User: The site's only tryptophan sits on a helix, in a surface rich in tyrosines and acidic side chains. The target is a baseplate protein J-like domain-containing protein from Mesorhizobium, and the binder is a nanobody.

Target: MKTHFMLEVRGFNAGETDIRDRLARDPILAADPQLAYVYEAVYEAVYDNPDGLKYCAVLCIGHADRVPAGSEDNRRAEEEKAAQERADNARSWILEMVNDLAYSAGYSPQQDWPNVERAVAYQVGVGAASLATPPGTLSAGLKNRRVEIVIAGVNVDVIDTYDDQKFVLGV

Starting nanobody: EVQLVESGGGLVQTGGSLRLSCTASGSISRFALMGWYRQVPGTQYELVAGITTLGRTDYEDSVKGRFTISRDNAKNTLYLQMNSLKPEDTGMYYCAGQNYVTIKRSWGQGTQVTVSS

This is the structural model for those sequences.
């Protein structure tokens, strides 16, 4: 059975694109139990997977706020760059989880890593094409500058438990 | 930075029991995975028993049924109950926690467990 949940991290400052930096400056957010569901899904697929039958796929979607000034081409390029960097950094963060868990299980880069292939991550930046709220205020910018993490899986208990749910953190 | 301090190690005869404790200087909910590790001589650390924030546990095959990991979030303490101890359980046991943000482990300094024949 295929299931999924979504986690959205909001509250990136203008110019801030790394989810790890976003989390580091907000210790309460970094300790939020809903953030643990992402790690738990990767843990199940990579570490707690003796039969190799668990799979998870993680899609990291980066978003930007509307840039208010400049030519249309320059504004669109700036929005697309910020969104793509947020997506790239979020994927990098997920891959760090995968690699660390594989290493903890006794795998190394010089050996076959069968369960590392059971958690895959992708990224896409969508610029300012999908705003969470109408732009124009500081508050709106903090809601629009965000990363969505879609976690889909097969035989992954935490994903089955929270199927079809979306958790919004950070603002 | 959260500090981890282990206690409860010692010398025990085969068949005996020990309870290891790991007390954190702050909230353990920031750790994605906490666990007890044993250093394999000449190699890296192996996870003996682990517990995630959501309570999923995992155990090395050689200790399944004999060891129980648990945590007390209110006291910021991780435990390892070690029963039916064997000489091959002898080693230095380390408490560690993996931070959600850095994916790096915070380590204690270890507690020695020695199981005599």
């Amino acid at each position: 059975m295929k299931t999924h949940f979504m986690l959205e991290v909001r509250g990136f400052n203008a110019g801030e694109t790394d989810i790890r930096d976003r989390l580091a400056r907000d210790p309460i957010l970094a300790a939020d139990p809903q953030l643990a569901y992402v790690y738990e899904a990767v843990y199940e697929a990579v570490y707690d997977n003796p039969d190799g039958l668990k799979y998870c796929a993680v899609l990291c979607i980066g978003h930007a706020d509307r840039v208010p000034a400049g030519s249309e081409d320059n504004r669109r390029a700036e929005e697309e760059k910020a969104a793509q960097e947020r997506a790239d950094n979020a994927r990098s963060w997920i891959l760090e989880m995968v690699n660390d868990l594989a290493y903890s299980a006794g795998y190394s880069p010089q050996q076959d890593w069968p369960n590392v292939e059971r958690a895959v991550a992708y990224q896409v930046g969508v610029g300012a094409a999908s705003l969470a709220t109408p732009p124009g205020t500081l508050s709106a910018g903090l809601k629009n500058r965000r990363v969505e993490i879609v976690i889909a899986g097969v035989n992954v208990d935490v994903i089955d438990t929270y199927d079809d749910q979306k958790f919004v953190l950070g603002v | 930075e959260v500090q981890l301090v282990e206690s409860g190690g010692g010398l025990v005869q085969t068949g005996g029991s020990l309870r290891l404790s790991c007390t954190a200087s702050g909230s353990i909910s920031r750790f994605a995975l906490m666990g007890w590790y044993r250093q394999v001589p000449g190699t890296q650390y192996e996870l003996v028993a682990g517990i995630t924030t959501l309570g999923r546990t995992d155990y090395e095959d050689s200790v399944k049924g004999r060891f129980t990991i648990s945590r007390d979030n209110a006291k910021n303490t991780l435990y390892l109950q070690m029963n039916s101890l064997k000489p091959e359980d002898t080693g230095m046991y380390y408490c560690a926690g993996q931070n959600y943000v850095t994916i790096k482990r915070s380590w204690g300094q270890g507690t020695q467990v020695t199981v005599s024949s």

Advisor: Numbering runs sequentially along each chain, with no antibody scheme. Every structure and effect here is computed from a model of the interface, not measured. Each mutant is compared with the template, the best design so far.

User: Does Arg56→His in the binder's CDR2 increase binding, decrease it or leave it unchanged?

Advisor: Predicted binding decreases. Arginine forms salt bridges with the target's Glu40, Glu44, Asp48 and Asp157, while the mutant has no reliable pose. Histidine is shorter and mostly neutral, so it probably cannot serve this acidic cluster.

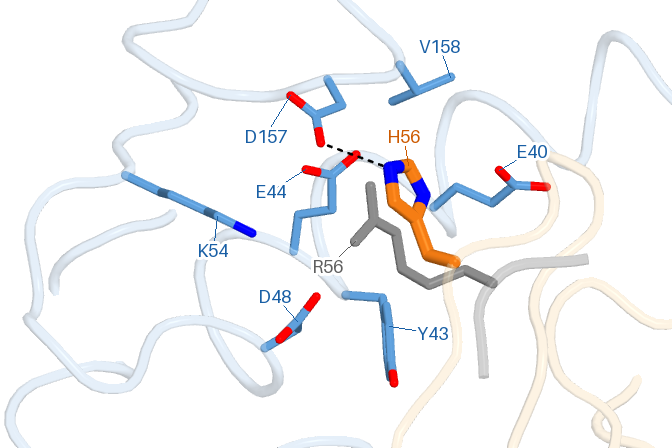
Arg56→His, with the old side chain gray, the new one orange and target residues, including Glu40, Glu44, Asp48 and Asp157, blue. Throughout, dashed lines are the polar contacts of just the one model drawn; the discussion ignores those that don't recur across predictions.

User: How would Tyr100→Gln in CDR3 change engagement?

Advisor: It greatly strengthens predicted engagement and becomes the template. Tyrosine rests on the target's Ala36 and Tyr39, with a backbone hydrogen bond to Trp93. Glutamine instead touches Leu35 and hydrogen-bonds to the backbone of Ala30 and Asp32, which seems to suit a slim, neutral amide. The binder's framework Leu47 also gains a backbone bond with target Ser104.

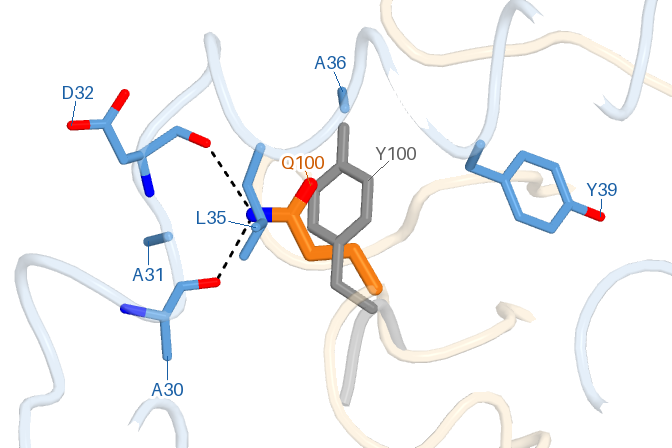
Tyr100→Gln beside target Ala30, Asp32, Leu35, Ala36 and Tyr39.

User: Is Leu33→Gly in CDR1 bad news?

Advisor: Yes, predicted binding suffers. Leucine packs against the target's Tyr39 and Tyr43, and glycine makes no lasting contact, presumably leaving those rings uncovered. The backbone bond to target Ser104 disappears too.

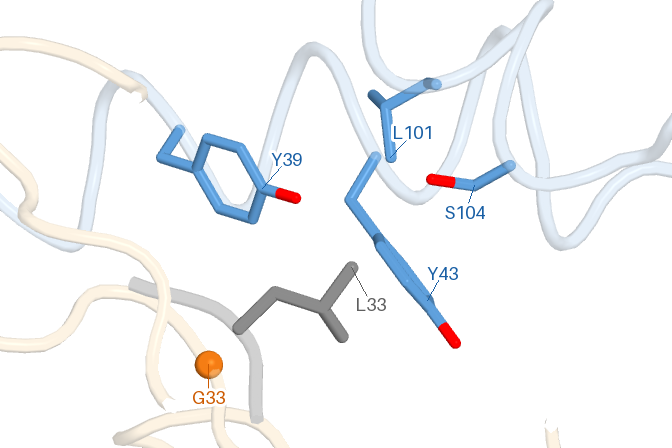
Leu33→Gly with target Tyr39 and Tyr43.

User: Classify Leu33→Glu, Leu54→Ile, Val101→Ala and Arg105→Lys together, spanning all three CDRs.

Advisor: A large predicted decrease, with no dependable pose. In the template, Leu54 contacts the target's Tyr37 and Glu40, Val101 contacts Arg20, Leu23, Ala24 and Ala30, and Arg105 pairs with Asp100. Putting a charge on the rings that Leu33 covers may be costly, but no swap is isolated.

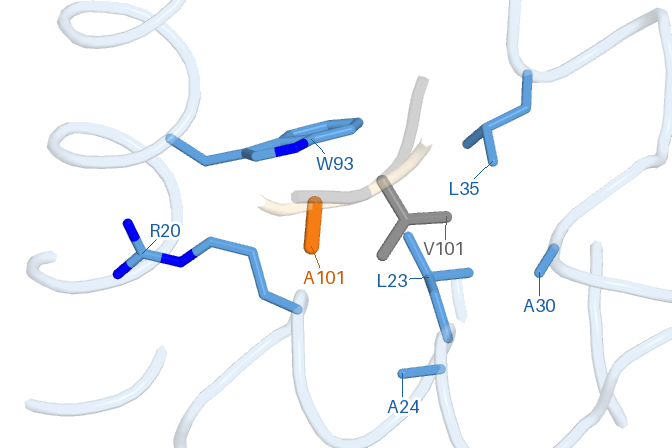
Val101→Ala laid onto the template's pose, near target Arg20, Leu23, Ala24 and Trp93.

User: What happens with Leu33→Phe, Thr52→Leu, Leu54→Tyr and Thr102→Arg?

Advisor: Modelled engagement weakens. Phe33 keeps both target tyrosines, and Arg102 in CDR3 gains a salt bridge to target Asp21. In CDR2, however, Leu52 lacks threonine's hydrogen bond to target Glu40, and Tyr54 loses target Tyr37. Those losses may outweigh the gain.

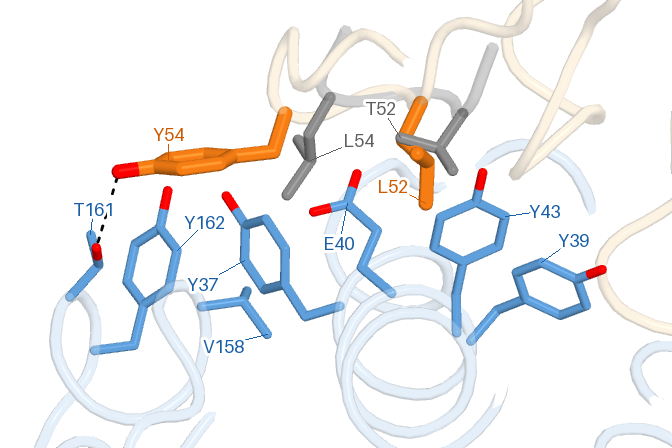
Leu54→Tyr and Thr52→Leu near target Tyr37, Glu40 and Tyr43.

User: Does Gln100→Glu hurt?

Advisor: Yes, predicted binding suffers badly, and no convincing pose emerges. Glutamate has glutamine's shape but cannot donate hydrogen bonds to backbone carbonyls. Its charge probably also sits poorly near the target's Asp32.

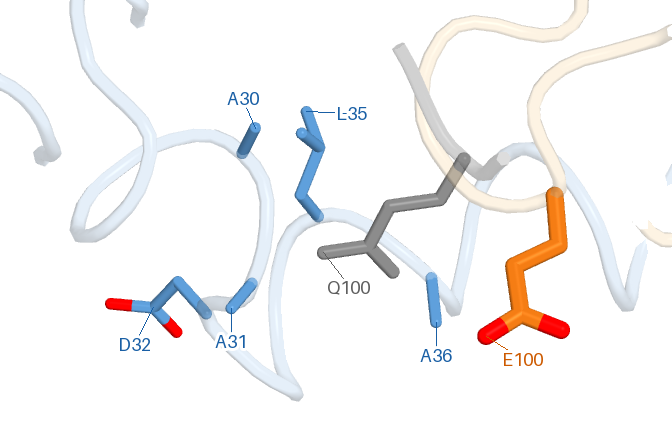
Gln100→Glu beside target Ala30, Asp32 and Leu35.

User: Up, down or unchanged for Ala32→Ser, Arg56→Lys, Thr57→Ser and Ile103→Lys?

Advisor: Sharply down in the prediction, with the pose uncertain. In the template, CDR1's Ala32 touches target Tyr39, CDR2's Thr57 grazes Tyr43, and CDR3's Ile103 lies against Trp93, Glu96, Met97 and Asp100. Lysine may suit that partly greasy patch poorly, though the acidic cluster's partner changes as well.

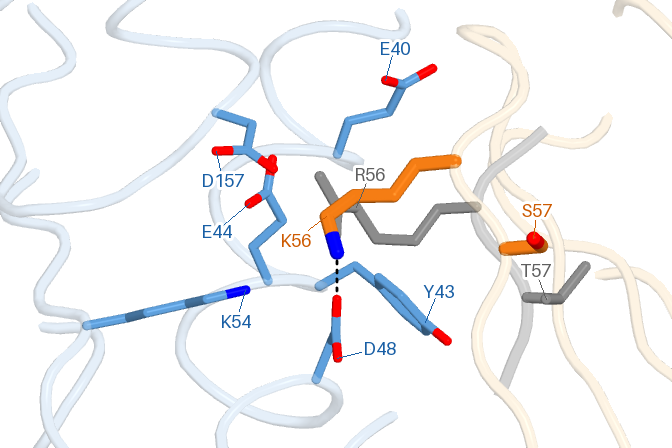
Arg56→Lys and Thr57→Ser near target Glu40, Tyr43, Glu44 and Asp48.

User: How do Arg56→Lys, Asp58→Glu, Ile103→Tyr and Arg105→Thr affect engagement?

Advisor: They greatly weaken predicted engagement, leaving no trustworthy pose. Threonine cannot replace Arg105's salt bridge to target Asp100, and Glu58 in CDR2 retains a negative charge that sits near target Asp48 in the template. The cause cannot be pinned on one swap.

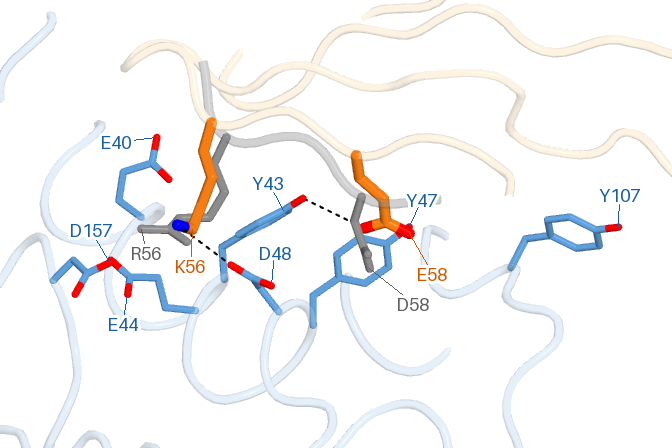
Arg56→Lys and Asp58→Glu near target Glu44, Tyr47, Asp48 and Asp157.

User: Is Asp58→Asn a problem?

Advisor: No, predicted binding rises, and this becomes the template. Both side chains pack on the target's Tyr47, but asparagine is neutral, which likely relieves repulsion from Asp48.

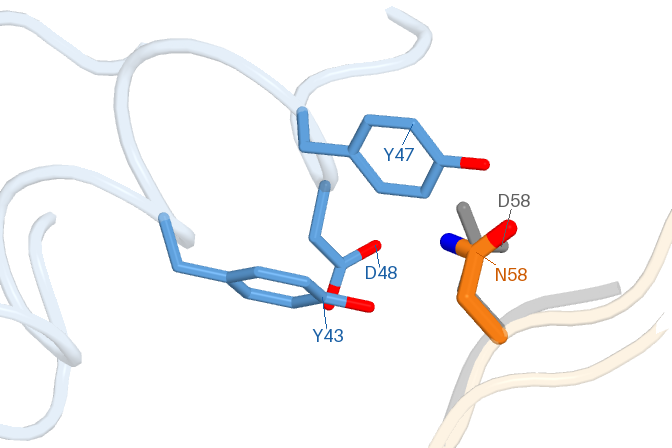
Asp58→Asn with target Tyr43, Tyr47 and Asp48.

User: Which way does Arg56→Lys alone move binding?

Advisor: Predicted binding decreases. Lysine keeps salt bridges to the target's Glu44, Asp48 and Asp157 but loses Glu40 and the packing on Tyr43. The binder's Leu33 also slips off its two tyrosines. Charge alone seems insufficient, perhaps because arginine's broad tip spans more partners.

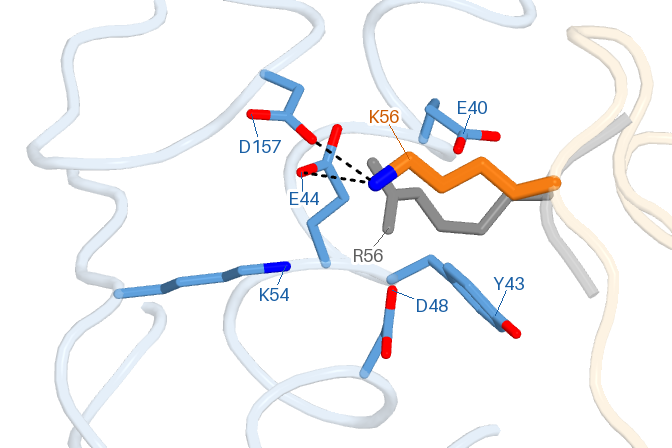
Arg56→Lys among target Glu40, Glu44, Asp48 and Asp157.

User: What do Ala32→Pro, Gln98→Thr, Gln100→Phe and Arg105→Gln do to engagement?

Advisor: Computed engagement weakens greatly. Pro32 still touches target Tyr39, while Thr98 in CDR3 drops glutamine's hydrogen bonds to Tyr39 and Asp100. Phe100 packs on target Leu35, Ala36, Tyr39 and Trp93 but gives up the bonds to Ala30 and Asp32, and Gln105 loses the salt bridge. Added packing apparently fails to repay the polar losses.

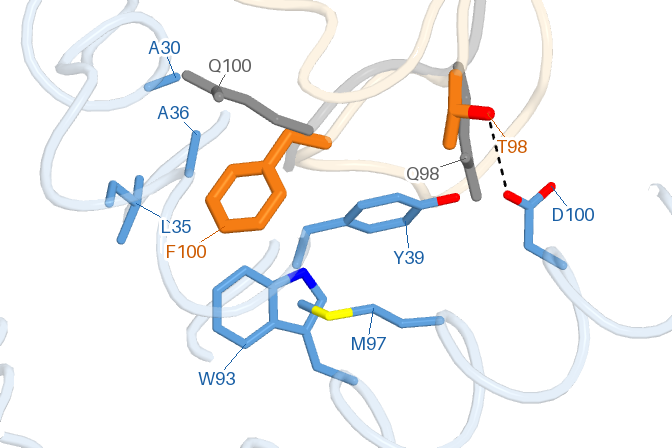
Gln100→Phe and Gln98→Thr near target Leu35, Tyr39, Trp93 and Asp100.

User: Is Leu54→Ile by itself bad news?

Advisor: Yes, modelled binding suffers. Isoleucine keeps the target's Tyr37 and Glu40 and adds Val158 and Tyr162. Yet the binder's Arg56 loses its bridge to Glu40, and two framework hydrogen bonds to target Ser104 vanish. Branching nearer the backbone may shift how the binder sits.

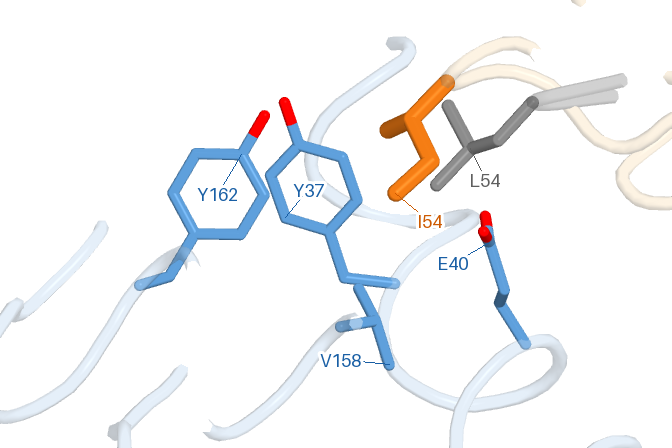
Leu54→Ile with target Tyr37, Glu40, Val158 and Tyr162.

User: How would you classify Val101→Ala alone?

Advisor: Predicted binding increases, making this the template. Alanine gives up the target's Arg20 and Ala24 but keeps Leu23 and the backbone bond to Trp93. The binder's neighboring Gln100 gains packing on target Ala30 and Ala36, so the smaller side chain may let the loop settle closer.

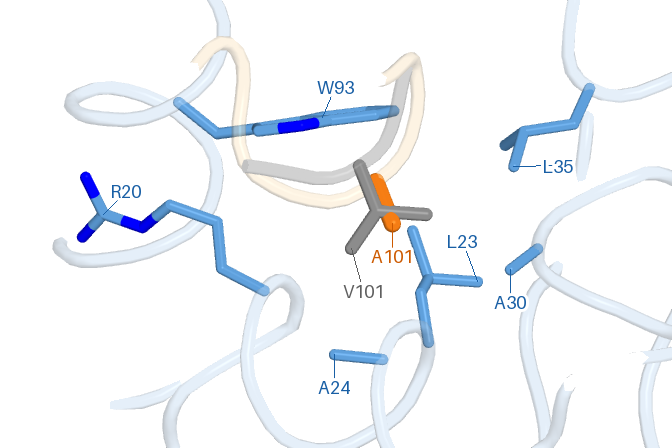
Val101→Ala near target Arg20, Leu23, Ala24 and Trp93.

User: How would Arg30→Glu, Thr57→Arg, Gln98→Thr and Arg105→Lys change engagement?

Advisor: They strengthen predicted engagement, and all four enter the template. Position 30 in CDR1 and position 57 only brush the target, before and after. Thr98 loses target Tyr39 but still hydrogen-bonds to Asp100. Lys105 keeps the salt bridge to Asp100 and packing on Tyr103, losing a bond to Asp100's backbone. These contacts don't explain the gain.

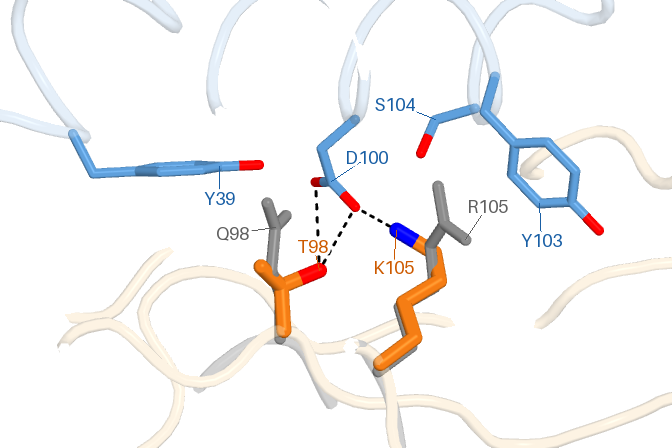
Arg105→Lys and Gln98→Thr near target Tyr39, Asp100 and Tyr103.

User: Do Ser29→Leu, Ala32→Gly, Gln100→Arg and Ala101→Val do harm?

Advisor: Yes, predicted binding drops. In CDR1, Leu29 loses serine's faint touch on target Ala31, and Gly32 hardly reaches Tyr39. Arg100 bonds to the target backbone from Ala30 to Asp32 but leaves Leu35, while Val101 matches alanine's contacts. The binder also loses packing on target Tyr103. Thinner packing may contribute, but the swaps' effects are entangled.

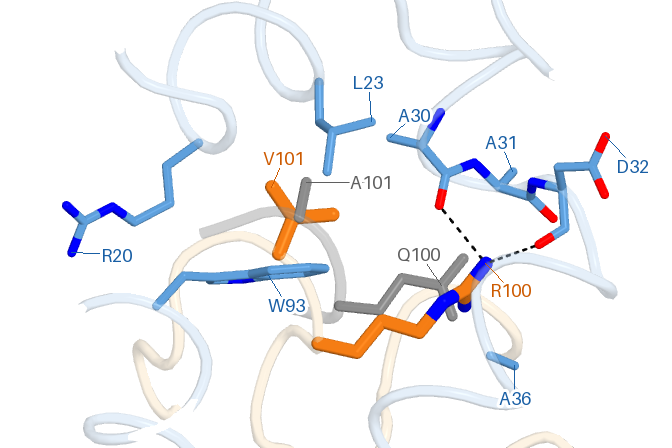
Gln100→Arg and Ala101→Val near target Leu23, Ala30, Asp32 and Trp93.

User: Does Leu33→Ile raise binding, lower it or neither?

Advisor: Predicted binding is about unchanged, so the template keeps leucine. Isoleucine covers the same target Tyr39 and Tyr43, suggesting that either aliphatic shape serves.

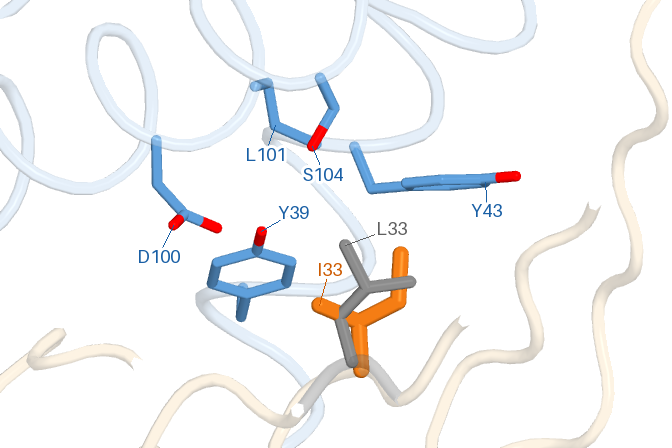
Leu33→Ile against target Tyr39 and Tyr43.

User: What becomes of engagement with Leu54→Tyr, Arg57→Trp, Thr98→Arg and Thr102→Gly?

Advisor: It weakens greatly in the prediction, with no credible pose. Larger side chains replace Leu54, which meets target Tyr37 and Glu40, and Thr98, which bonds to Asp100. Positions 57 and 102 have only glancing contacts in the template. Crowding or a looser CDR3 could be responsible.

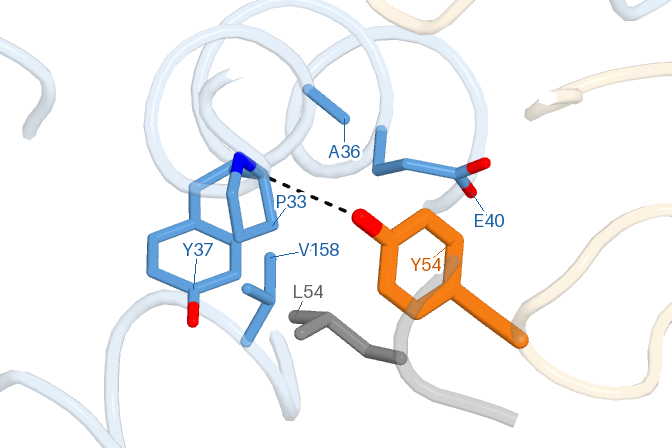
Leu54→Tyr near target Tyr37, Glu40 and Val158.

User: Is Arg57→Glu bad for binding?

Advisor: No, the prediction is roughly neutral, and arginine stays. Both side chains merely graze the target's Tyr43, which may be why reversing the charge matters so little.

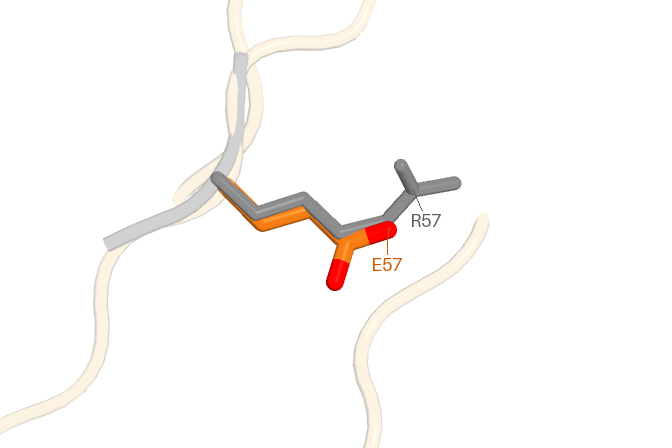
Arg57→Glu, with no target residue close enough to be drawn.

User: Which design comes out best?

Advisor: The one carrying Arg30→Glu, Thr57→Arg, Asp58→Asn, Gln98→Thr, Tyr100→Gln, Val101→Ala and Arg105→Lys. It is predicted to bind far better than the start, with a confidently modelled interface.

Its sequence: EVQLVESGGGLVQTGGSLRLSCTASGSISEFALMGWYRQVPGTQYELVAGITTLGRRNYEDSVKGRFTISRDNAKNTLYLQMNSLKPEDTGMYYCAGTNQATIKKSWGQGTQVTVSS

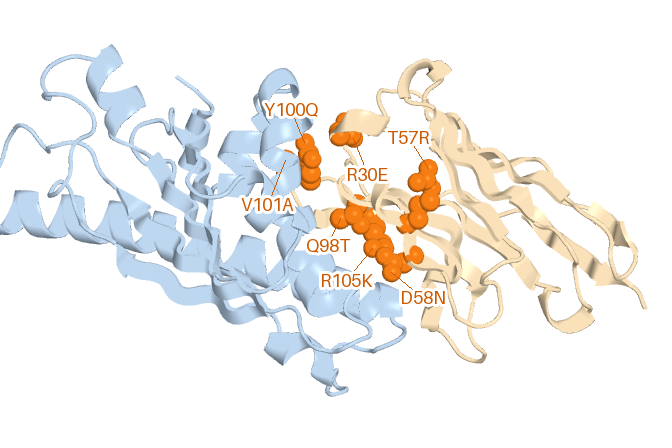
The final complex, target pale blue and binder pale orange, with side chains that differ from the start as orange spheres.

User: So what does this target want from a binder?

Advisor: The predictions favor arginine at binder position 56, facing the target's acidic cluster, and neutral asparagine at 58, beside Asp48. They favor glutamine at 100 for bonding to the backbone of target Ala30 and Asp32, with a small alanine at 101. Position 33 needs a side chain such as leucine or isoleucine over target Tyr39 and Tyr43, and 54 prefers leucine.

The best design also keeps Thr52 bonded to target Glu40, Ile103 against Trp93 and Met97, a positive residue at 105 facing Asp100, and framework contacts with Tyr103 and Ser104, although no single swap tests these. Position 57 tolerates either charge.

The predictions argue against histidine or lysine at 56, aspartate at 58, glutamate or tyrosine at 100, glycine at 33 and isoleucine at 54.